Engineer: What is the target here, and what design do we start from? Target sequence: MSLQSPHEFYNVYRDDPAEAKREAYRIGQRMGLAIMEEEDIEGQGLKDLSEIIECAMRQIYGEHNTIVEDGRVIISNSGFCAIMRAALTHNFSWRWIDEHLAWPCLEGLASIVRCDYELRIPSARCRGDKECIHVFELKKDK
Starting binder sequence: SNVFEDFFMDPEDKLIYKLIRKIKEVKDEAKKDGSISDEELKKLFNEVIDEFAKIKPNEKAIDYLKSLSAEELFQALVGTDNELFLEFINLLK

Backbone model:
Amino acid sequence: MSLQSPHEFYNVYRDDPAEAKREAYRIGQRMGLAIMEEEDIEGQGLKDLSEIIECAMRQIYGEHNTIVEDGRVIISNSGFCAIMRAALTHNFSWRWIDEHLAWPCLEGLASIVRCDYELRIPSARCRGDKECIHVFELKKDK
Amino acid sequence: SNVFEDFFMDPEDKLIYKLIRKIKEVKDEAKKDGSISDEELKKLFNEVIDEFAKIKPNEKAIDYLKSLSAEELFQALVGTDNELFLEFINLLK
Repeated sequence: MSLQSPHEFYNVYRDDPAEAKREAYRIGQRMGLAIMEEEDIEGQGLKDLSEIIECAMRQIYGEHNTIVEDGRVIISNSGFCAIMRAALTHNFSWRWIDEHLAWPCLEGLASIVRCDYELRIPSARCRGDKECIHVFELKKDK
Repeated sequence: SNVFEDFFMDPEDKLIYKLIRKIKEVKDEAKKDGSISDEELKKLFNEVIDEFAKIKPNEKAIDYLKSLSAEELFQALVGTDNELFLEFINLLK
């Protein structure tokens, strides 16, 4: 089955959130591989991750900014969001689709670079915050 | 064929997202050359809208977009004015 949109994804997976996250992760891995091949990116560092994310985000967000700082990749967006517009247009939950498609997809994308990057969402407009902030860093031991 | 557009844009709305991206590109390019008036920017936006109209003719939706100021049009398509965006979508469908 080939899913072509957040609308179709929501309709298929709304009652199976665990499978939603697994499929979104796989989608992200396919996207990450495609970007690495297209942009000729082969490294596993934070700069390589930031380049792949920058490519992914450039087409989706209007006020997007991706930086590498203090062992982290930080992505901010306060403008256009294709996920939000799809949710508005087709009347489904923006928060649900962020949590079960968008964020797991980013995790899948990062896993192609290195499997121990961890995604944190300190700020999300779907939760009522003023902007979206996504942070990747290496998973920490205890 | 952008892999991320295929997975993050509704296929029914791909033409609309192409319009949105082109509006953003036009504004970004216009600002590189210095200050631009709202009137000049709206003329550039209307050229993009005319190109869109050739692919998806819809008199009511096109007239609506042309009735907006440059700032309103940008906020409707690229920004966060969801009410203006939804009015366009409803007229288009």

Analyst: The target is L-2-amino-thiazoline-4-carboxylic acid hydrolase from Candidatus Bathyarchaeota, possibly one domain of it. The binder is a 93-residue minibinder. Every structure here, and every shift in binding, up or down, is a computed forecast that no experiment has confirmed.

Engineer: How does the starting design sit?

Analyst: In the model, its helix 1 lies in an oily patch of the target. Binder V3, F4, F7 and F8 pack there, touching target residues such as M31, A34, I35, I60 and C105. Helix 2 runs past target F80, which Y17 and I20 touch, while D10 and D13 hydrogen-bond to target H90. Near the binder's far end, A76, L77 and G79 make backbone hydrogen bonds to target R85, V78 pairs with the backbone of target F80, and F85 and L86 add packing.

Engineer: Take F4E+F85H: an acid in helix 1 and a histidine in helix 6. In a hypothetical where the starting design acquires both, which direction would predicted binding move?

Analyst: Downward, most likely, so the start remains the running best. F4 packs on target M31, I35, A56 and L109, and F85 packs on target R85. The variant's predicted pose is too uncertain to show what replaces those contacts. A plausible reason is that a charged E4 suits an oily pocket poorly, but the pair was scored together, so F85H may share the blame.

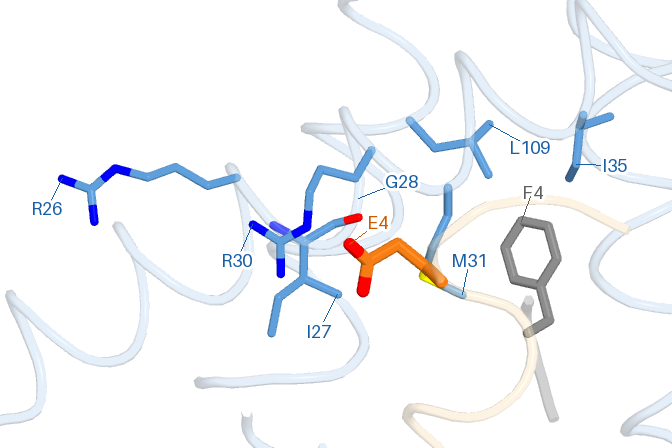
Close-up of F4E laid onto the earlier design's pose, with the old side chain in gray, the new one in orange and target residues, including M31, I35 and L109, in blue. These views use one predicted model apiece and draw its polar contacts as dashes; the text counts only contacts that most of the models share.

Engineer: Next, Y17D+G79L, in helix 2 and in the loop before helix 6. Would you expect them to destabilise the binder–target complex?

Analyst: Yes, and the predicted loss is large; the running best is unchanged. Y17 packs on target F80, and G79 makes a backbone hydrogen bond to target R85. Again the new pose can't be trusted in detail. Aspartate offers no aromatic surface to F80, which may explain part of the drop, though G79L could matter as much.

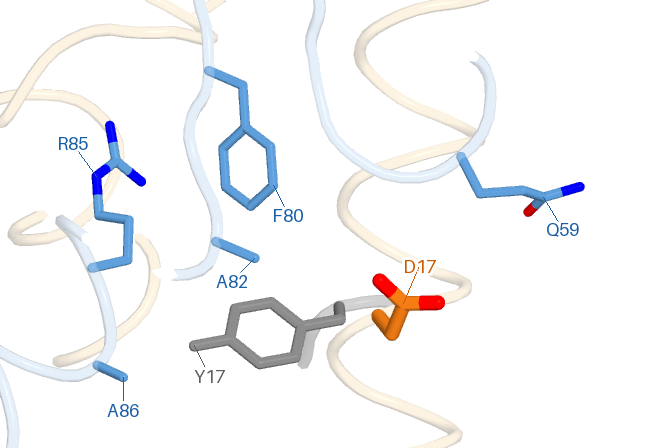
Close-up of Y17D laid onto the earlier design's pose, near target Q59, F80 and R85.

Engineer: Now F4L+K93I, the second at the binder's very last residue. Is this variant worth synthesizing if my goal is tighter predicted binding?

Analyst: Yes, likely worth it: binding is predicted to improve, and both substitutions carry forward into the running best. L4 keeps target M31 and A56, gives up I35 and L109, and adds Q59 and I60 plus a backbone hydrogen bond to Q59. The whole pose shifts, with S1 now reaching target E38 and Q59. Perhaps the smaller oily side chain lets helix 1 settle better. K93 only grazed target T89, and I93 has no lasting contact, but its effect isn't separated out.

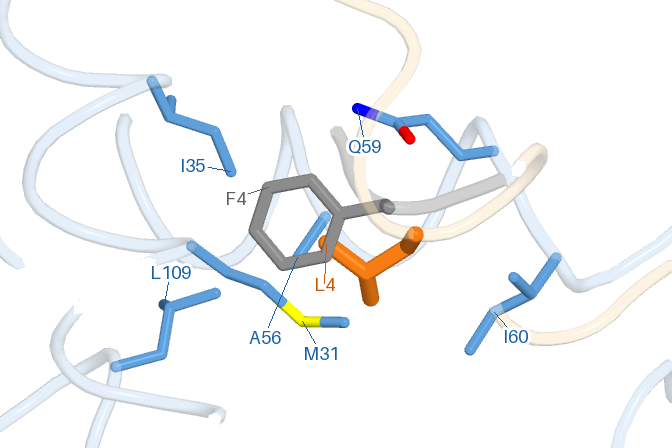
Close-up of F4L, with target M31, A56, Q59 and I60 among the residues drawn.

Engineer: Suppose the running best acquires F7M+I89T, in helices 1 and 6. Which way does predicted binding go?

Analyst: Down, most likely, so neither is kept. After the shift, F7 packs on target Q4, S5, P6, M31 and L101; M7 touches only I27. I89 packed on target R85, and T89 loses that. S1 also lets go of target E38 and Q59. Methionine lacks the broad aromatic face that spans so many neighbors, a likely factor, though the two substitutions can't be told apart.

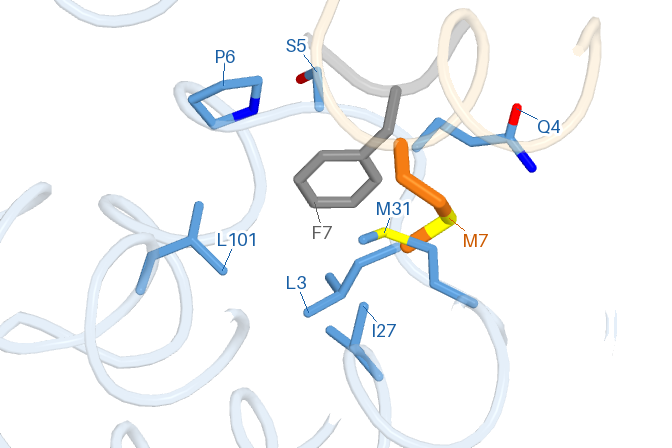
Close-up of F7M, with target Q4, S5, P6, I27, M31 and L101 among the residues drawn.

Engineer: And F7H+D13S, helix 1 and helix 2? Does the modelled complex suffer?

Analyst: It is likely destabilised, and badly; the running best stands. F7 fills the same oily site as before, and D13 forms a salt bridge with target R85. No reliable pose shows what H7 and S13 do instead. Serine has no charge with which to keep a salt bridge, and histidine is more polar than phenylalanine; either could contribute.

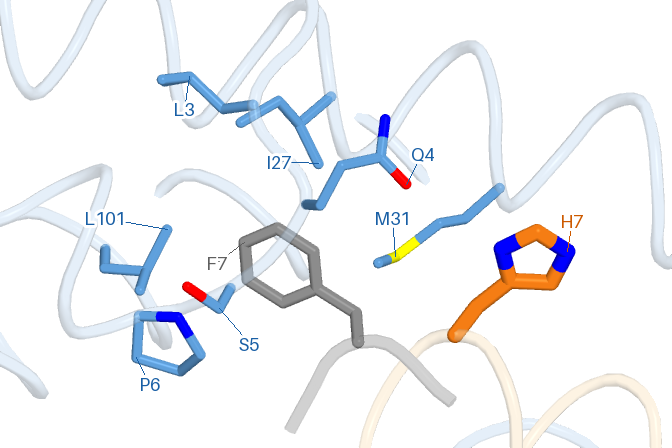
Close-up of F7H laid onto the earlier design's pose, near target P6, I27, M31 and L101.

Engineer: F8M is a single substitution in helix 1. Is it worth making, if I want binding that is predicted to be stronger?

Analyst: No, it is predicted to bind less well, and F8 stays. F8 packs on target P6, I60, I83 and L101, whereas M8 holds only I60 and I83. Nearby, V3 loses its backbone hydrogen bond to target Q59 and S1 its contact with E38, while F7 and D10 pick up small gains. The narrower side chain probably fills the site less well.

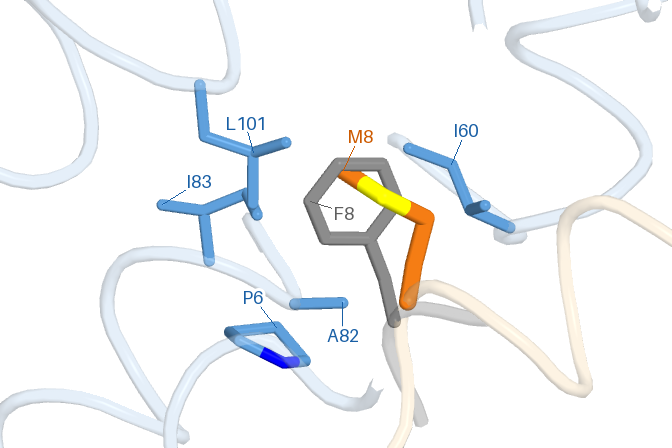
Close-up of F8M, with target P6, I60, I83 and L101 among the residues drawn.

Engineer: E5Q+Y17F: helix 1 trades an acid for its neutral amide, and helix 2 drops a hydroxyl. Which direction would you predict?

Analyst: Upward, most likely, and both join the running best. E5 already made a backbone hydrogen bond to target Q59; Q5 keeps it and adds a side-chain hydrogen bond to Q59's backbone, plus packing. Y17 gives up side-chain hydrogen bonds to the backbones of target R58 and Y61, yet F17 still packs on Q59, Y61 and F80 and gains I60. Q5's extra bond may outweigh those lost, but the pair doesn't show which substitution helps.

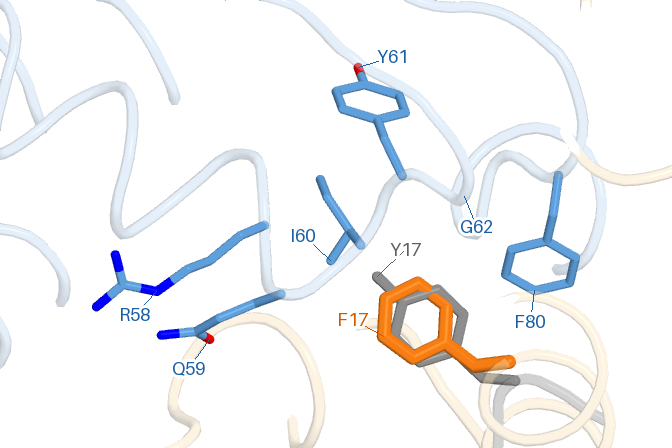
Close-up of Y17F, with target Q59, I60, Y61 and F80 among the residues drawn.

Engineer: Would you expect F7L+K24R, in helices 1 and 2, to destabilise the complex?

Analyst: Yes, it likely would, so the running best holds. F7 now reaches seven target residues, from L3 through I27 and M31 to L101. L7 packs on M31 alone, though it gains a backbone pairing with S5. K24 has a salt bridge with target E63; R24 only packs against it. The lost aromatic surface at position 7 is a reasonable suspect, with K24R's share unknown.

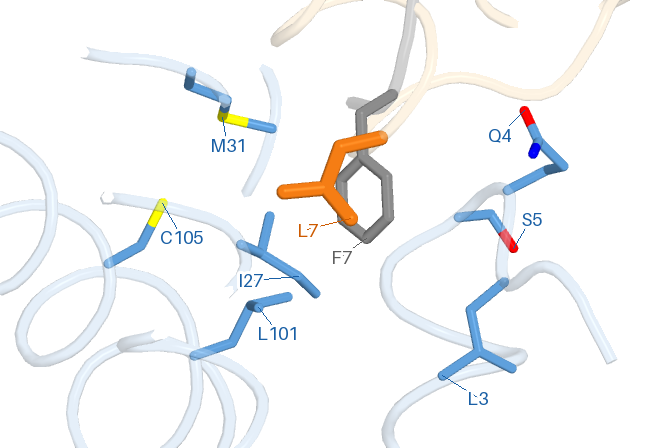
Close-up of F7L, with target L3, Q4, S5, I27, M31 and L101 among the residues drawn.

Engineer: D13S+I89L, helix 2 and helix 6. Worth synthesizing?

Analyst: Probably not; weaker binding is predicted, and neither is adopted. D13 both packs on and salt-bridges target R85, while S13 keeps just a hydrogen bond. I89 packs on target M84 and R85, and L89 holds neither steadily. Swapping a charged partner for a neutral one may cost something, but so may the loss at position 89.

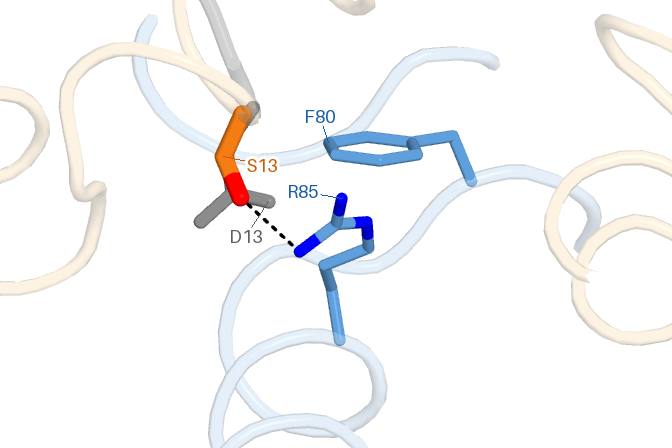
Close-up of D13S beside target F80 and R85.

Engineer: If the running best takes Q5D+I16L, in helices 1 and 2, where does predicted binding move?

Analyst: Sharply downward, most likely, and the running best keeps Q5 and I16. Q5's hydrogen bonds and packing on target Q59 all vanish, leaving D5 grazing it. The backbone bonds from S1, V3 and L4 to Q59 go too. I16 packed on target F80; L16 does not. Aspartate is shorter than glutamine, which may explain its poor reach, though I16L muddies the picture.

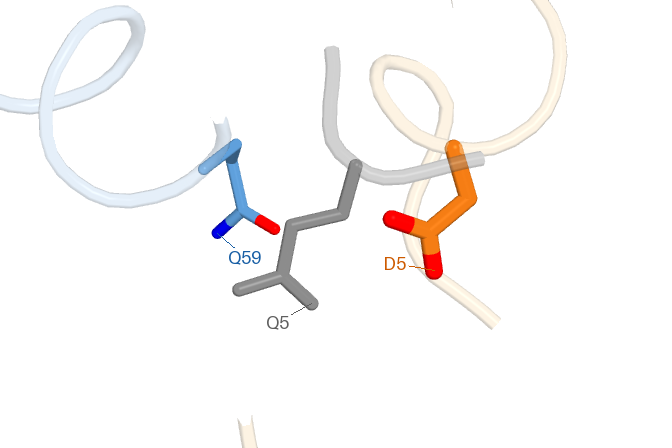
Close-up of Q5D beside target Q59.

Engineer: V3L, alone, at the start of helix 1: would you expect it to harm the complex?

Analyst: Yes, a loss of stability is predicted, and V3 remains. V3 packs on target M31, A34 and I35; L3 retains only M31. The backbone hydrogen bond to Q59 survives, and S1 even gains a hydrogen bond to target E38. The likeliest reading is that the bulkier leucine fits this spot less snugly.

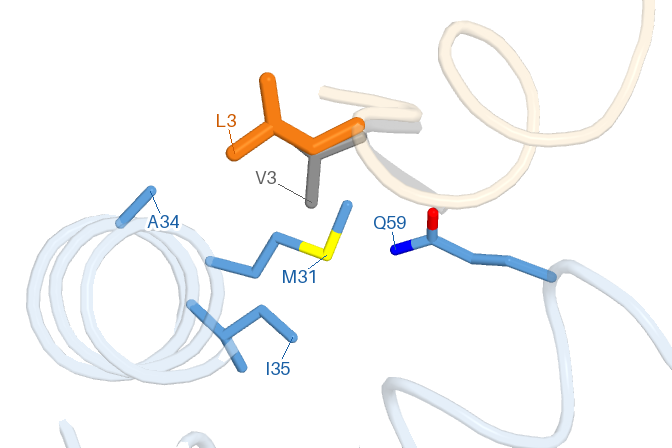
Close-up of V3L, with target M31, A34, I35 and Q59.

Engineer: F7W+R21N: a larger aromatic in helix 1, a shorter polar residue in helix 2. Would you make it in the hope of a better predicted binder?

Analyst: No, the forecast is weaker binding, so the running best stays put. Oddly, W7 keeps every contact F7 had and adds target F9 and a side-chain hydrogen bond to L3's backbone. R21, however, hydrogen-bonds to the backbone of target R58, and N21 loses that. The shorter side chain at 21 may be what hurts, but the contacts don't settle it.

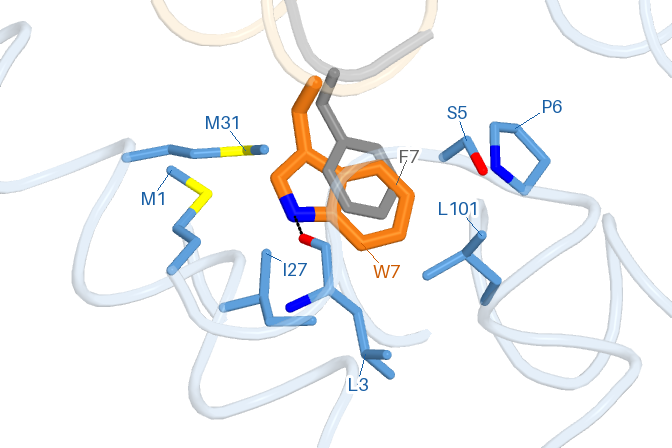
Close-up of F7W, with target L3, S5, P6, I27, M31 and L101 among the residues drawn.

Engineer: M9F+E12D, in the loop after helix 1 and at the start of helix 2. Which way does the prediction point?

Analyst: Downward, most likely; neither is carried forward. M9 packs on target I60 and A82, and F9 keeps only A82. E12 forms a salt bridge with target R85, which D12 loses despite having the same charge. The shorter acid may simply not reach, but M9F could be equally responsible.

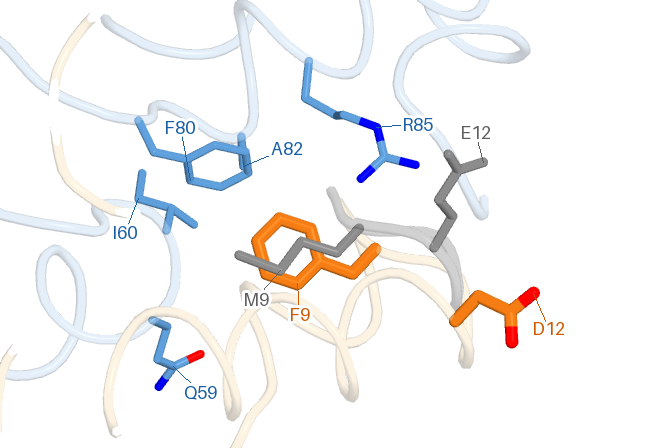
Close-up of M9F and E12D, with target I60, A82 and R85 among the residues drawn.

Engineer: F8L, on its own. Would you expect it to destabilise the complex?

Analyst: Yes, and by a wide margin in the prediction; F8 stays again. L8 holds target P6 and I83 but drops I60 and L101. Its neighbor F7 also loses target Q4, S5 and P6. As with F8M, a side chain without the aromatic ring seems to fill this site poorly.

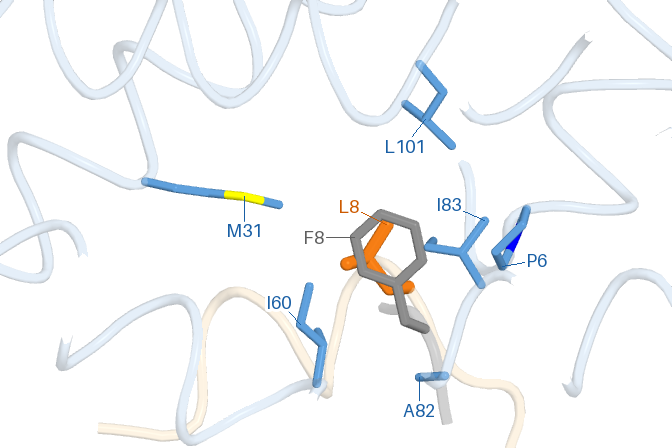
Close-up of F8L, with target P6, I60, I83 and L101 among the residues drawn.

Engineer: What about A76P+F85K, in helices 5 and 6? Is it worth synthesizing?

Analyst: No, weaker binding is expected, and the running best is untouched. A76 merely grazes target G79, but F85 packs on G79, F80 and M84, and K85 finds no steady partner. Losing that packing is a likely cost. Proline can also disturb a helix, so A76P remains a second suspect.

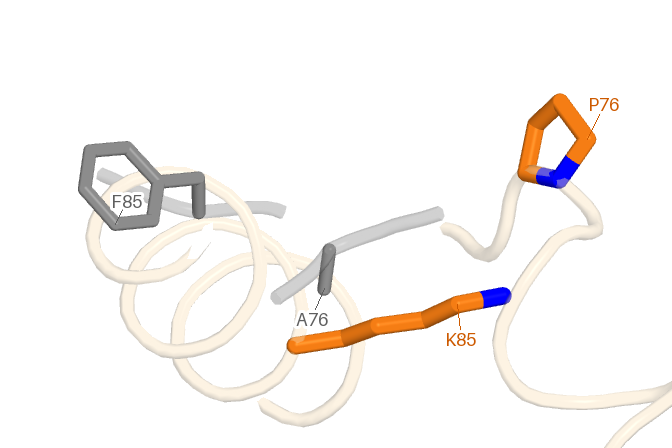
Close-up of F85K and A76P with the old binder laid onto the new pose; no target residue is close enough to be drawn.

Engineer: D13Y+F85R puts an aromatic in helix 2 and a positive charge in helix 6. Where does predicted binding head?

Analyst: Upward, most likely, and both enter the running best. D13's salt bridge with target R85 is gone, but Y13 packs on both F80 and R85. Binder R85 has no steady contact in place of F85's packing. Elsewhere, D10 gains a hydrogen bond to target H90 and F8 reaches C105, while F8 and M9 let go of I60. Aromatic packing at 13 may more than repay the lost charge pair, though this pair alone can't prove it.

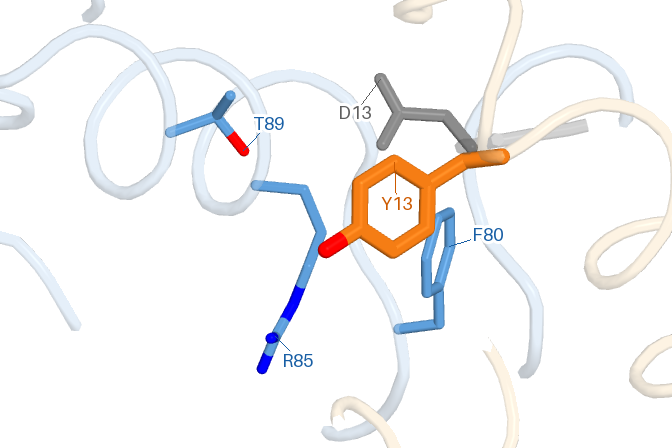
Close-up of D13Y beside target F80, R85 and T89.

Engineer: I20K+E83D, helices 2 and 6: would you expect the complex to be destabilised?

Analyst: Very likely, and strongly, so both are dropped. I20 packs on target G62 and F80; K20 only brushes G62. D83 trades E83's packing on target R85 for contact with F80, including a hydrogen bond to its backbone. R21 also loses its hold on target R58, Y61 and G62. A charged side chain is a poor stand-in for an oily one against F80, which probably contributes.

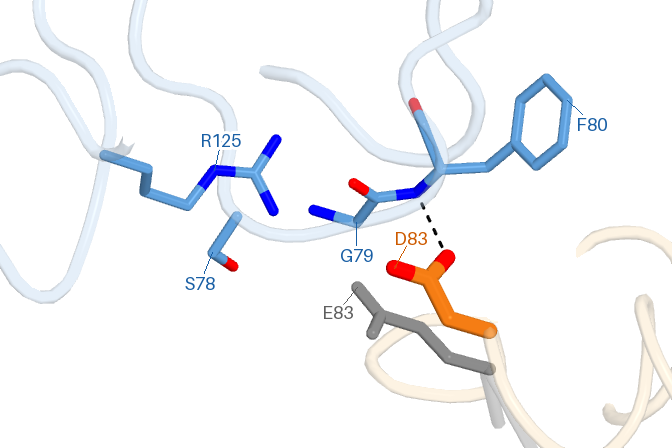
Close-up of E83D with the old binder laid onto the new pose, near target S78, G79, F80 and R125.

Engineer: Y13W swaps one aromatic for a larger one in helix 2. Is that worth synthesizing, going by predicted binding?

Analyst: Yes, likely worth it, since binding is predicted to improve, and W13 joins the running best. W13 gives up target R85 but still packs on F80. Around it, V78 gains packing on target G62 and G79 pairs with F80's backbone, while I20 loses G62. Tryptophan's larger aromatic surface may suit F80. Since nothing else changes, the predicted gain belongs to this substitution.

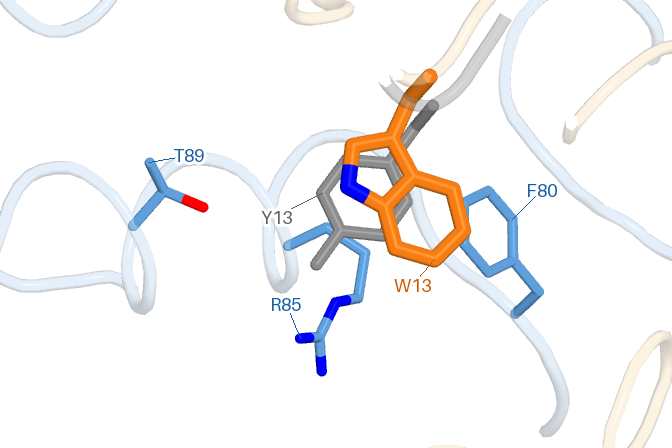
Close-up of Y13W beside target F80, R85 and T89.

Engineer: And I89A, alone in helix 6? Which direction is likely?

Analyst: Downward, most likely, so I89 stays. I89 only grazes target R85, and A89 has no steady contact. The variant also loses F7's packing on target I27, V78's on G62 and G79's backbone pairing with F80. Trimming the side chain may loosen the fit, but such a light direct contact doesn't fully explain the predicted drop.

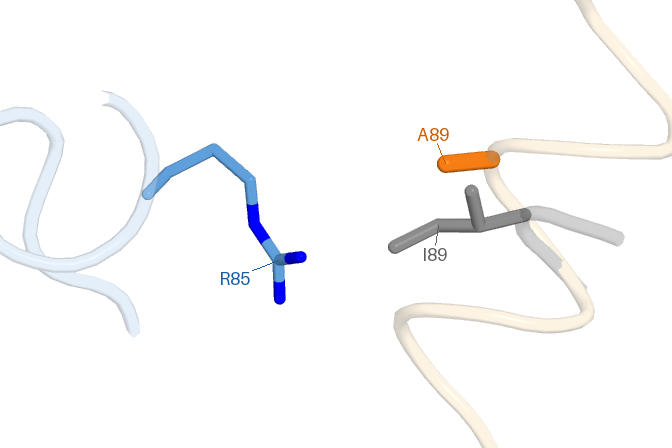
Close-up of I89A beside target R85.

Engineer: So which design is best overall?

Analyst: The running best after Y13W, carrying F4L, E5Q, D13W, Y17F, F85R and K93I. It is predicted to bind far better than the start. Final binder sequence: SNVLQDFFMDPEWKLIFKLIRKIKEVKDEAKKDGSISDEELKKLFNEVIDEFAKIKPNEKAIDYLKSLSAEELFQALVGTDNELRLEFINLLI

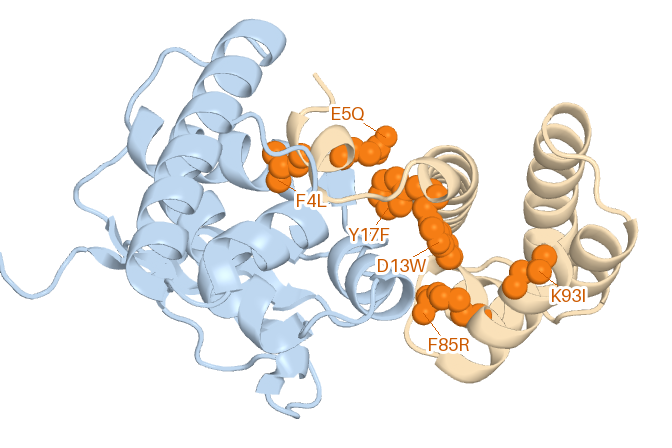
The whole final complex, with the target in pale blue, the binder in pale orange and the side chains that differ from the start as orange spheres.

Engineer: What does this target want from a binder?

Analyst: The predictions favor an oily helix 1. Position 8 wants phenylalanine: methionine and leucine, each tried alone, look worse. Position 7 seems to want it too, since M, H, L and W all fall short, though always with a second substitution. Position 3 prefers compact valine to leucine. Position 4 appears to suit leucine and not glutamate, again judged from pairs.

Along target Q59, position 5 does best with a side chain that can reach and hydrogen-bond; glutamine looks good and aspartate poor, both in pairs. Beside target F80, the predictions favor aromatics at 13 and 17, with W13 over Y13 the clearest case, and an oily residue at 20. Aspartate at 17 and lysine at 20 each appear in a sharply worse pair.

Keep R21 and K24, which reach target R58, Y61, G62 and E63; their replacements came only in losing pairs. Keep I89 as well, since alanine alone looks worse. Position 85 is less clear: arginine arrives in a winning pair, histidine and lysine in losing ones. Above all, the predictions advise against putting charge into the oily sites or trimming the side chains that fill them.